The target is a DUF4304 domain-containing protein from Streptococcus.

Target sequence: MNKTEFKKIVGEILKSQVFAYENKYYTFENTDLKVFVGFQKSNFENSFYINYGFLIKGIYDGKLPPYKQGLEDFGGRFIYQDLDSYNLEKITSESLVASINSNIKMLIQPAFDDGLANYFELYPHFKFLCKKRVKEYLGF

Starting minibinder sequence: MTFDEQLQAIIDQLDSPEIVDNFEDEVINHVRPLMKRIAGKPRPSEKDLAELFAIMDNNVTMRNMLDEFLHVVKERMAAQ

Computed backbone of the complex, before any changes:
């Protein structure tokens, strides 16, 4: 699979899940939270990382800063078959679609549907690794 | 600058304001020994590298520093 095909498939899935596209990121938001999904090319192989990062609106009094990868309050990488990267030489369209849908359902949807307290109970490793400002805001 | 000196310089970035102001000491003290263990081995184990990847997957802010660190580790391995 080439880069253009990869980004097209991922982008079509994200758009079908009502993500907007802005400033090279796919975004989704409610009153409390905004997620940013973007691509990062691997320096080591013909692979991409798909990074997701959340900004918590309450930390910024509802006025979010300009986003780029590294500035999120918390986030991670999508997982492909126990890997943190998508090797363009090994993935198929079917396995890519399945992976993107699974990552949205497991890593993105619960933050919006269940709230952040429940999200961090579901993913306690984020509780340890998140930035100080998140811990202070949520009372950890 | 040697590979080992480059690796130590990257480990020292854990003391930068960008890291210290954003992360609790418990997080930094979890990451520092792992980086030192990897830097101290000419050929780090698959387990050590997997621990590094887990941090990178769950901590986007440290990811750029850890990507740089991993790149130098791999260059050092290739030069041996």
């Amino acid at each position: 699979m080439n880069k253009t095909e990869f980004k097209k498939i991922v982008g079509e899935i994200l758009k079908s899940q009502v993500f907007a596209y802005e400033n090279k990121y796919y975004t989704f938001e409610n009153t409390d939270l905004k997620v940013f999904v973007g691509f990062q090319k691997s320096n080591f192989e013909n692979s991409f990382y798909i990074n997701y990062g959340f900004l918590i609106k309450g930390i910024y009094d509802g006025k979010l800063p300009p986003y780029k990868q590294g500035l999120e309050d918390f986030g991670g990488r999508f997982i492909y078959q126990d890997l943190d990267s998508y090797n363009l030489e090994k993935i198929t369209s079917e396995s890519l679609v399945a992976s993107i849908n699974s990552n949205i359902k497991m890593l993105i949807q619960p933050a919006f549907d269940d709230g952040l307290a429940n999200y961090f109970e579901l993913y306690p490793h984020f509780k340890f690794l998140c930035k100080k400002r998140v811990k202070e805001y949520l009372g950890f | 600058m040697t590979f080992d000196e480059q690796l130590q310089a990257i480990i020292d970035q854990l003391d930068s304001p960008e890291i210290v102001d954003n992360f609790e000491d418990e997080v930094i003290n979890h990451v520092r020994p792992l980086m030192k263990r990897i830097a101290g081995k000419p050929r780090p184990s698959e387990k050590d590298l997997a621990e590094l990847f887990a941090i990178m997957d769950n901590n986007v802010t440290m990811r750029n520093m850890l990507d740089e660190f991993l790149h130098v580790v791999k260059e050092r391995m290739a030069a041996q």

All structures and binding outcomes here are computed predictions, not measurements.

The A54F variant probably binds more strongly than the starting design. Ala54, in binder helix 4, has no steady contact with the target, whereas phenylalanine reaches target His125, and this added ring packing may explain the gain. Binder Asn58 also acquires a hydrogen bond to His125. The variant becomes the working design.

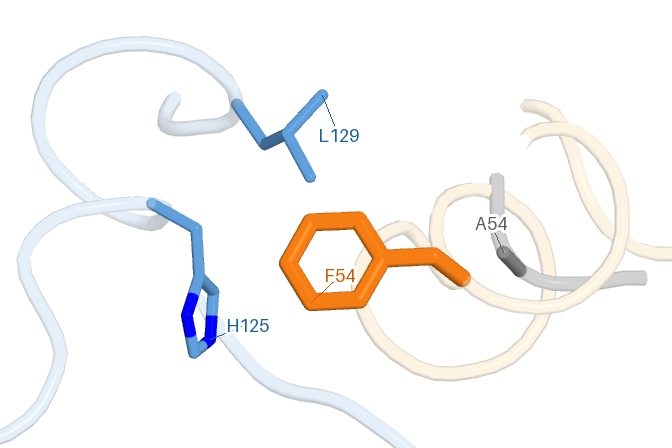
A54F is shown with the old side chain in gray, the new one in orange, and target His125 and Leu129 in blue. The close-ups each come from a single predicted structure, whose polar contacts are dashed; the discussion ignores those that don't recur across predictions.

Predicted binding with M56R improves greatly. Met56 in binder helix 4 only grazes target Asp84, while arginine forms a salt bridge with it, and neighboring binder Asp57 gains a bridge to target Arg77. These pairs appear to outweigh both the positive charge placed near Arg77 and the loss of binder Asp67's bridge to that residue. The edit is kept.

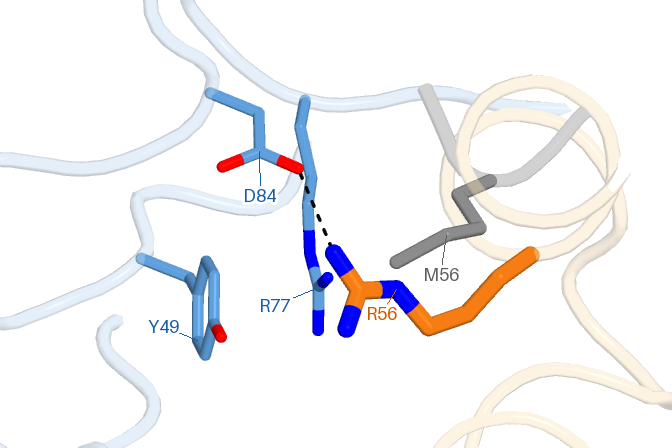
M56R is shown with target Tyr49, Arg77 and Asp84.

In the computational screen, N22D is predicted to leave binding about unchanged. Both residues, in binder helix 2, rest against target Lys131 and share a backbone hydrogen bond with target Lys132. Aspartate trades a hydrogen bond to target Arg133 for a salt bridge with Lys131, apparently an even exchange. The working design retains Asn22.

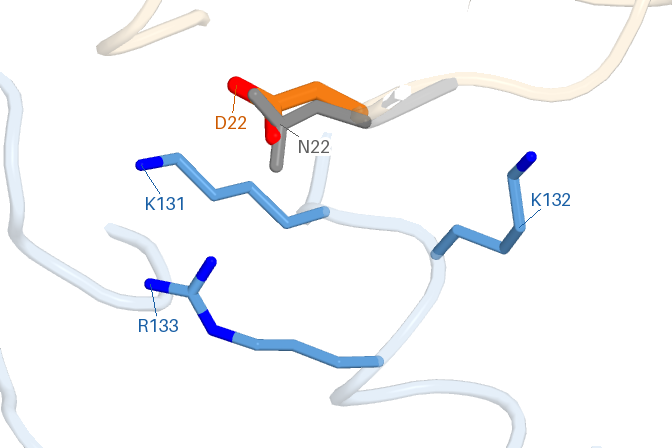
N22D is shown beside target Lys131, Lys132 and Arg133.

D67G, compared with the working design, produces looser modeled binding. Asp67 in binder helix 5 only brushes target Asn43 and Tyr49, and glycine only brushes target Phe44. Glycine's flexibility may unsettle the helix, and binder Asn58 and Val60 lose their packing against target Phe126 and Phe74, respectively. The edit is dropped.

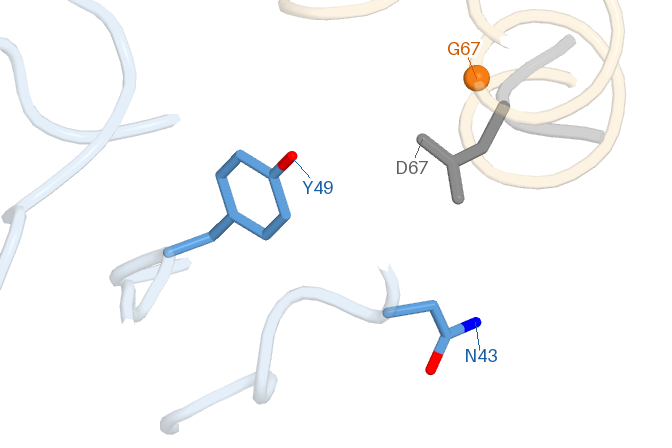
D67G is shown with target Asn43 and Tyr49.

The F54N variant is expected to bind much less tightly than the working design. Binder Phe54 lies against target His125, which the short, polar asparagine scarcely reaches. Binder Asn58 also loses contact with target Phe126, suggesting that the ring supports packing across this patch. Phe54 stays.

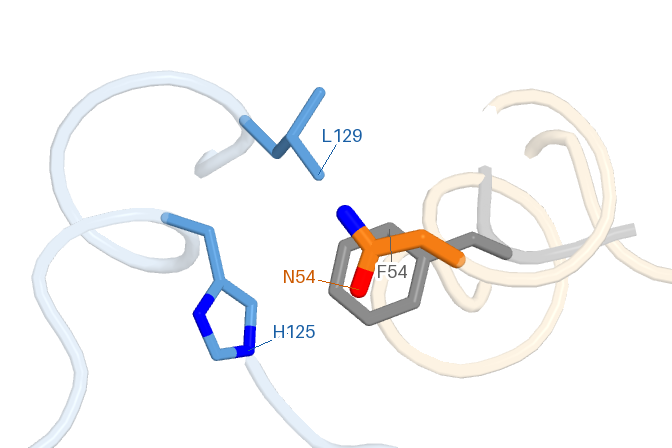
F54N is shown beside target His125 and Leu129.

It seems from the model that the F54Q variant binds far less strongly than the working design. Glutamine is longer than asparagine but still makes only glancing contact with target His125. Salt bridges gained elsewhere do not compensate, so position 54 appears to need a broad nonpolar face more than length alone. The edit is set aside.

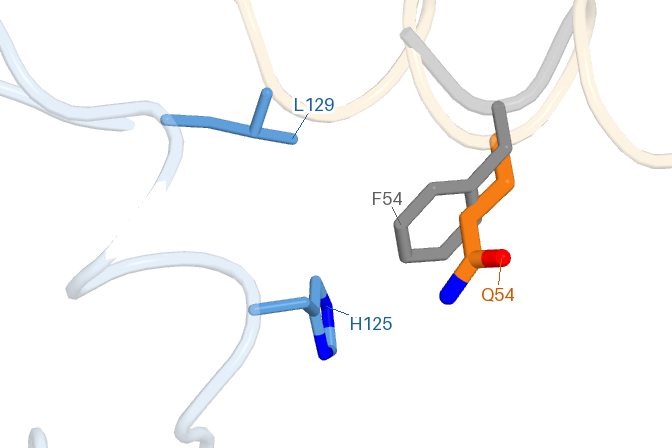
F54Q is shown with target His125 and Leu129.

The D67R variant probably binds far less strongly and is not kept. Binder Asp67 sits lightly against target Asn43 and Tyr49, but the model cannot place the arginine reliably, so contacts do not explain the result. Repulsion from target Arg77 is one possibility.

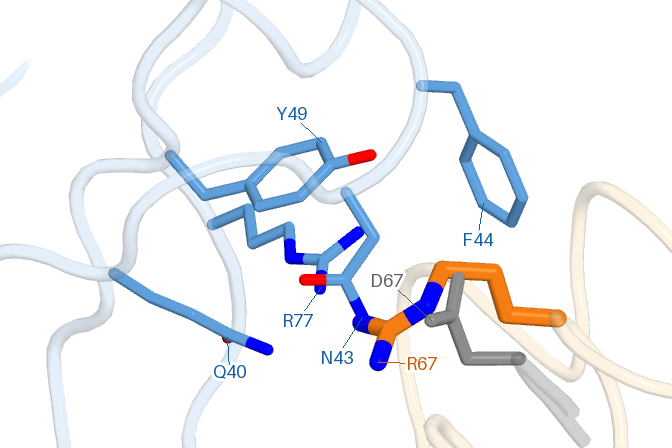
D67R is shown among target Gln40, Asn43, Phe44, Tyr49 and Arg77.

Predicted binding with V60N worsens. Val60 in binder helix 5 nestles against target Glu72, Phe74 and Gly75. Asparagine adds hydrogen bonds to Glu72 and the backbone of target Tyr52 but gives up Phe74. The new bonds may not repay the lost nonpolar contact and the cost of stripping water from an amide. Val60 is retained.

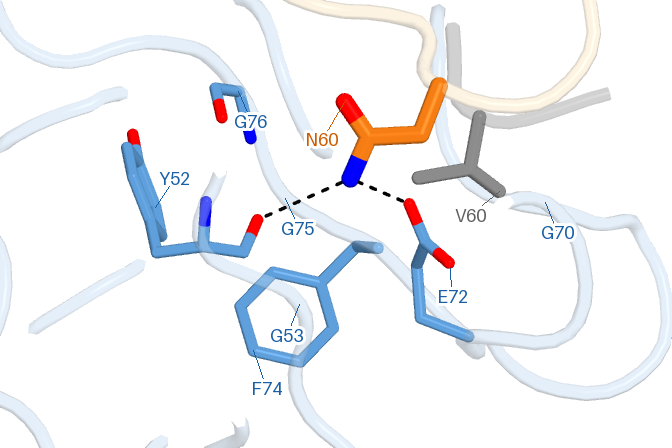
V60N is shown among target residues including Tyr52, Glu72, Phe74 and Gly75.

In the screen, I55W is predicted to weaken binding sharply. Ile55 in binder helix 4 contacts target Leu129, and tryptophan extends to target Phe128 as well. However, binder Asp57 and Asn58 lose their packing against target Arg77 and Phe126, respectively, which suggests that the bulky ring shifts how the helix sits. Ile55 stays.

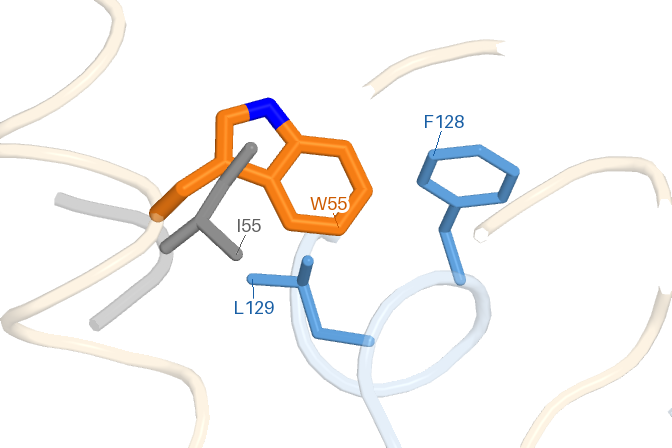
I55W is shown beside target Phe128 and Leu129.

R56H, compared with the working design, produces much looser computed binding. Histidine hydrogen-bonds to target Arg77 but lacks arginine's salt bridge with target Asp84, presumably because it is shorter and mostly uncharged. Binder Asp57 loses its bridge to Arg77 too, and the edit is dropped.

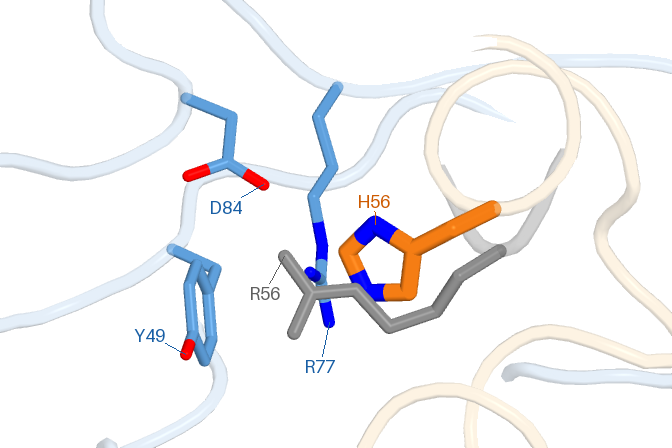
R56H is shown with target Tyr49, Arg77 and Asp84.

The V27I variant is expected to bind about as well as the working design. Val27 in binder helix 3 rests on target Phe128. Isoleucine preserves that contact and also reaches target Leu129, yet valine seems to supply enough nonpolar surface already. The working design is unchanged.

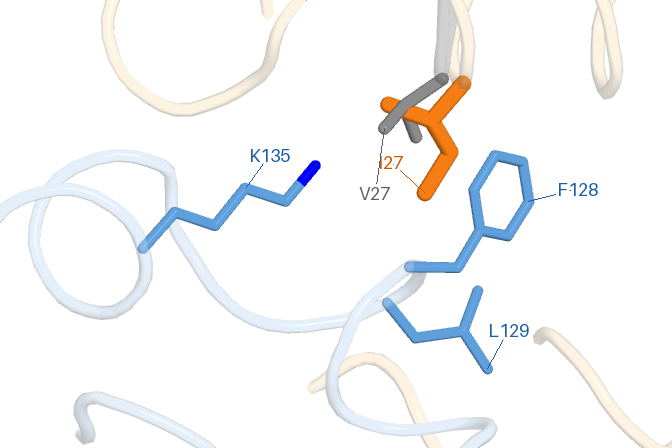
V27I is shown with target Phe128, Leu129 and Lys135.

It seems from the model that the R56E variant binds far less strongly than the working design. Glutamate pairs with target Arg77 but puts a negative charge beside target Asp84, arginine's former partner. Complementing Asp84 thus appears to matter more at this position than complementing Arg77. Binder Arg56 stays.

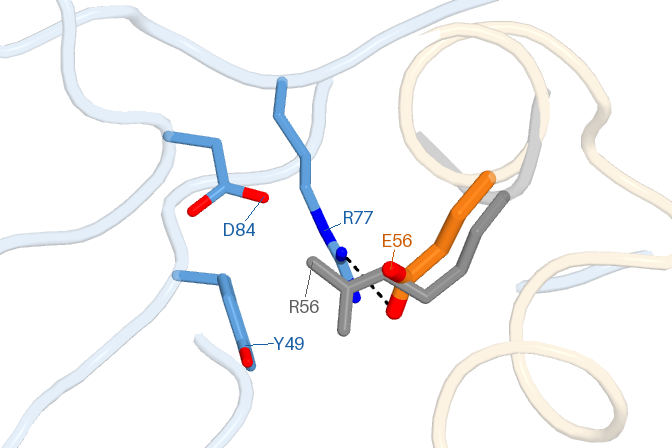
R56E is shown beside target Tyr49, Arg77 and Asp84.

The N58L variant probably binds much less strongly. Asn58 in binder helix 4 fits against target His125 and Phe126. Leucine keeps Phe126 but exchanges His125 for target Leu129, while binder Ile55 loses its own contact with Leu129. The more hydrophobic side chain may simply compete with a neighbor, and it is not adopted.

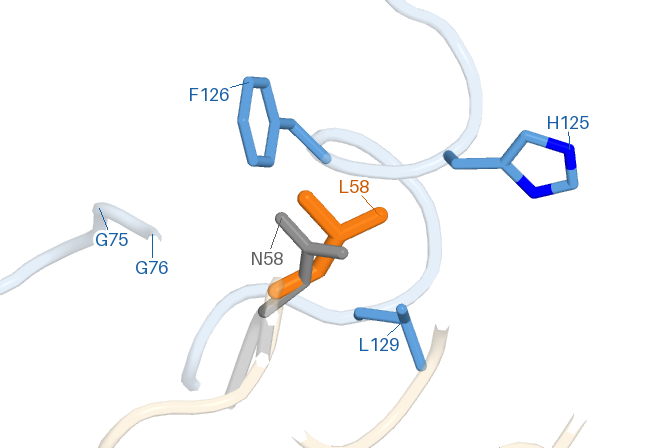
N58L is shown among target Gly75, Gly76, His125, Phe126 and Leu129.

Modeled binding with H30L worsens. Histidine and leucine at this site in binder helix 3 both contact target Phe128, although binder Ile55 loses target Leu129 in the variant. A flat histidine ring may suit the aromatic partner better than a branched side chain does. His30 is retained.

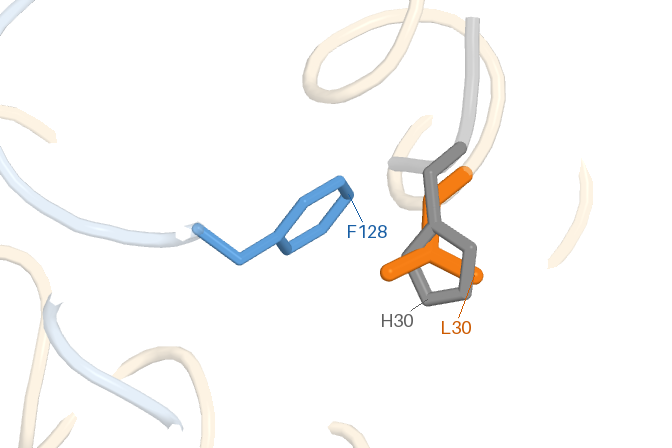
H30L is shown beside target Phe128.

In the screen, R56Y is predicted to weaken binding greatly. Tyrosine merely skims target Asp84 and has no positive charge to reproduce arginine's salt bridge. As with histidine, binder Asp57 also loses its bridge to target Arg77, so bulk seems a poor substitute for charge here. The edit is dropped.

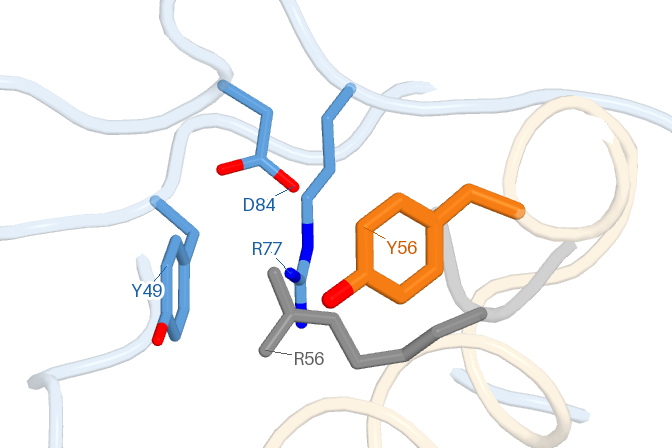
R56Y is shown with target Tyr49, Arg77 and Asp84.

R63A, compared with the working design, produces tighter predicted binding. Arg63 in binder helix 5 presses against target Asn51 and Arg77, bringing two positive charges together, whereas alanine hardly reaches Arg77. Binder Val60 gains contacts with target Asn51, Gln69 and Gly76 while leaving Phe74. Relief of repulsion and crowding plausibly outweighs the loss of binder Asp57's bridge to Arg77. The edit joins the working design.

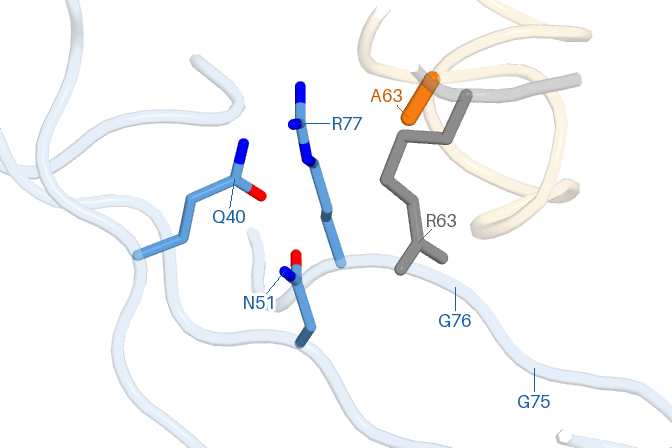
R63A is shown among target Gln40, Asn51, Gly75, Gly76 and Arg77.

The N22D variant, now made alongside Ala63, is expected to bind about as well as the working design. Aspartate forms salt bridges with target Lys131 and Arg133, the latter replacing a hydrogen bond, and keeps the backbone bond to target Lys132. The cost of drawing these charges from water may cancel their attraction. Binder Asn22 stays.

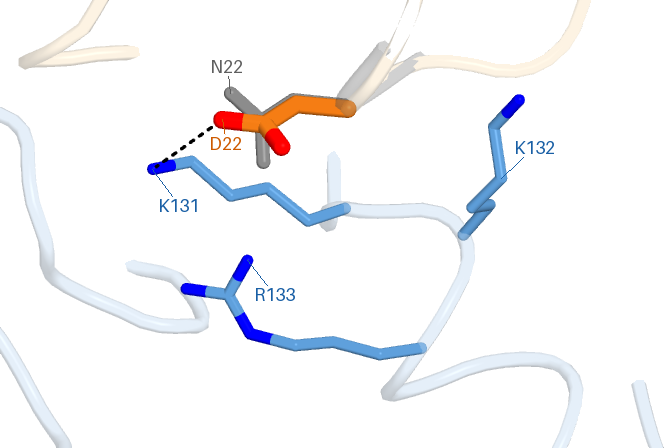
N22D is shown with target Lys131, Lys132 and Arg133.

The best design overall carries A54F, M56R and R63A. It is predicted to bind far more strongly than the start, with a confidently modeled interface.

Final sequence: MTFDEQLQAIIDQLDSPEIVDNFEDEVINHVRPLMKRIAGKPRPSEKDLAELFFIRDNNVTMANMLDEFLHVVKERMAAQ

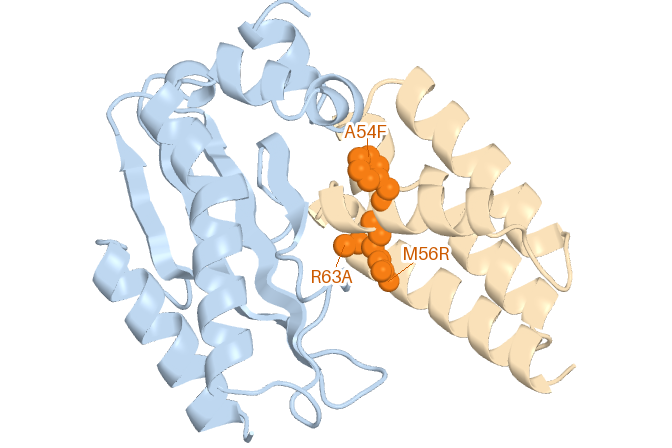
The final complex is shown with the target in pale blue, the binder in pale orange, and side chains that differ from the start as orange spheres.

The predictions favor a binder whose helix 4 closely matches the target's shape and charge. That means an aromatic ring at position 54 for target His125, a moderately sized nonpolar residue at 55 for target Leu129, a long positive side chain at 56 for target Asp84, and asparagine at 58 for target His125 and Phe126. In binder helix 5, they favor valine at 60, a small neutral residue at 63 beside target Arg77, and aspartate at 67, which pairs with Arg77 in the final model. Target Phe128 accepts valine or isoleucine at binder position 27 and prefers histidine to leucine at 30, while asparagine or aspartate at 22 maintains the backbone bond to target Lys132.

The predictions disfavor polar amides at binder positions 54 and 60, tryptophan at 55, loss of the positive charge at 56, leucine at 58, arginine at 63 or 67, and glycine at 67. An added contact appears to help only when it is worth more than the packing and charge pairs it displaces.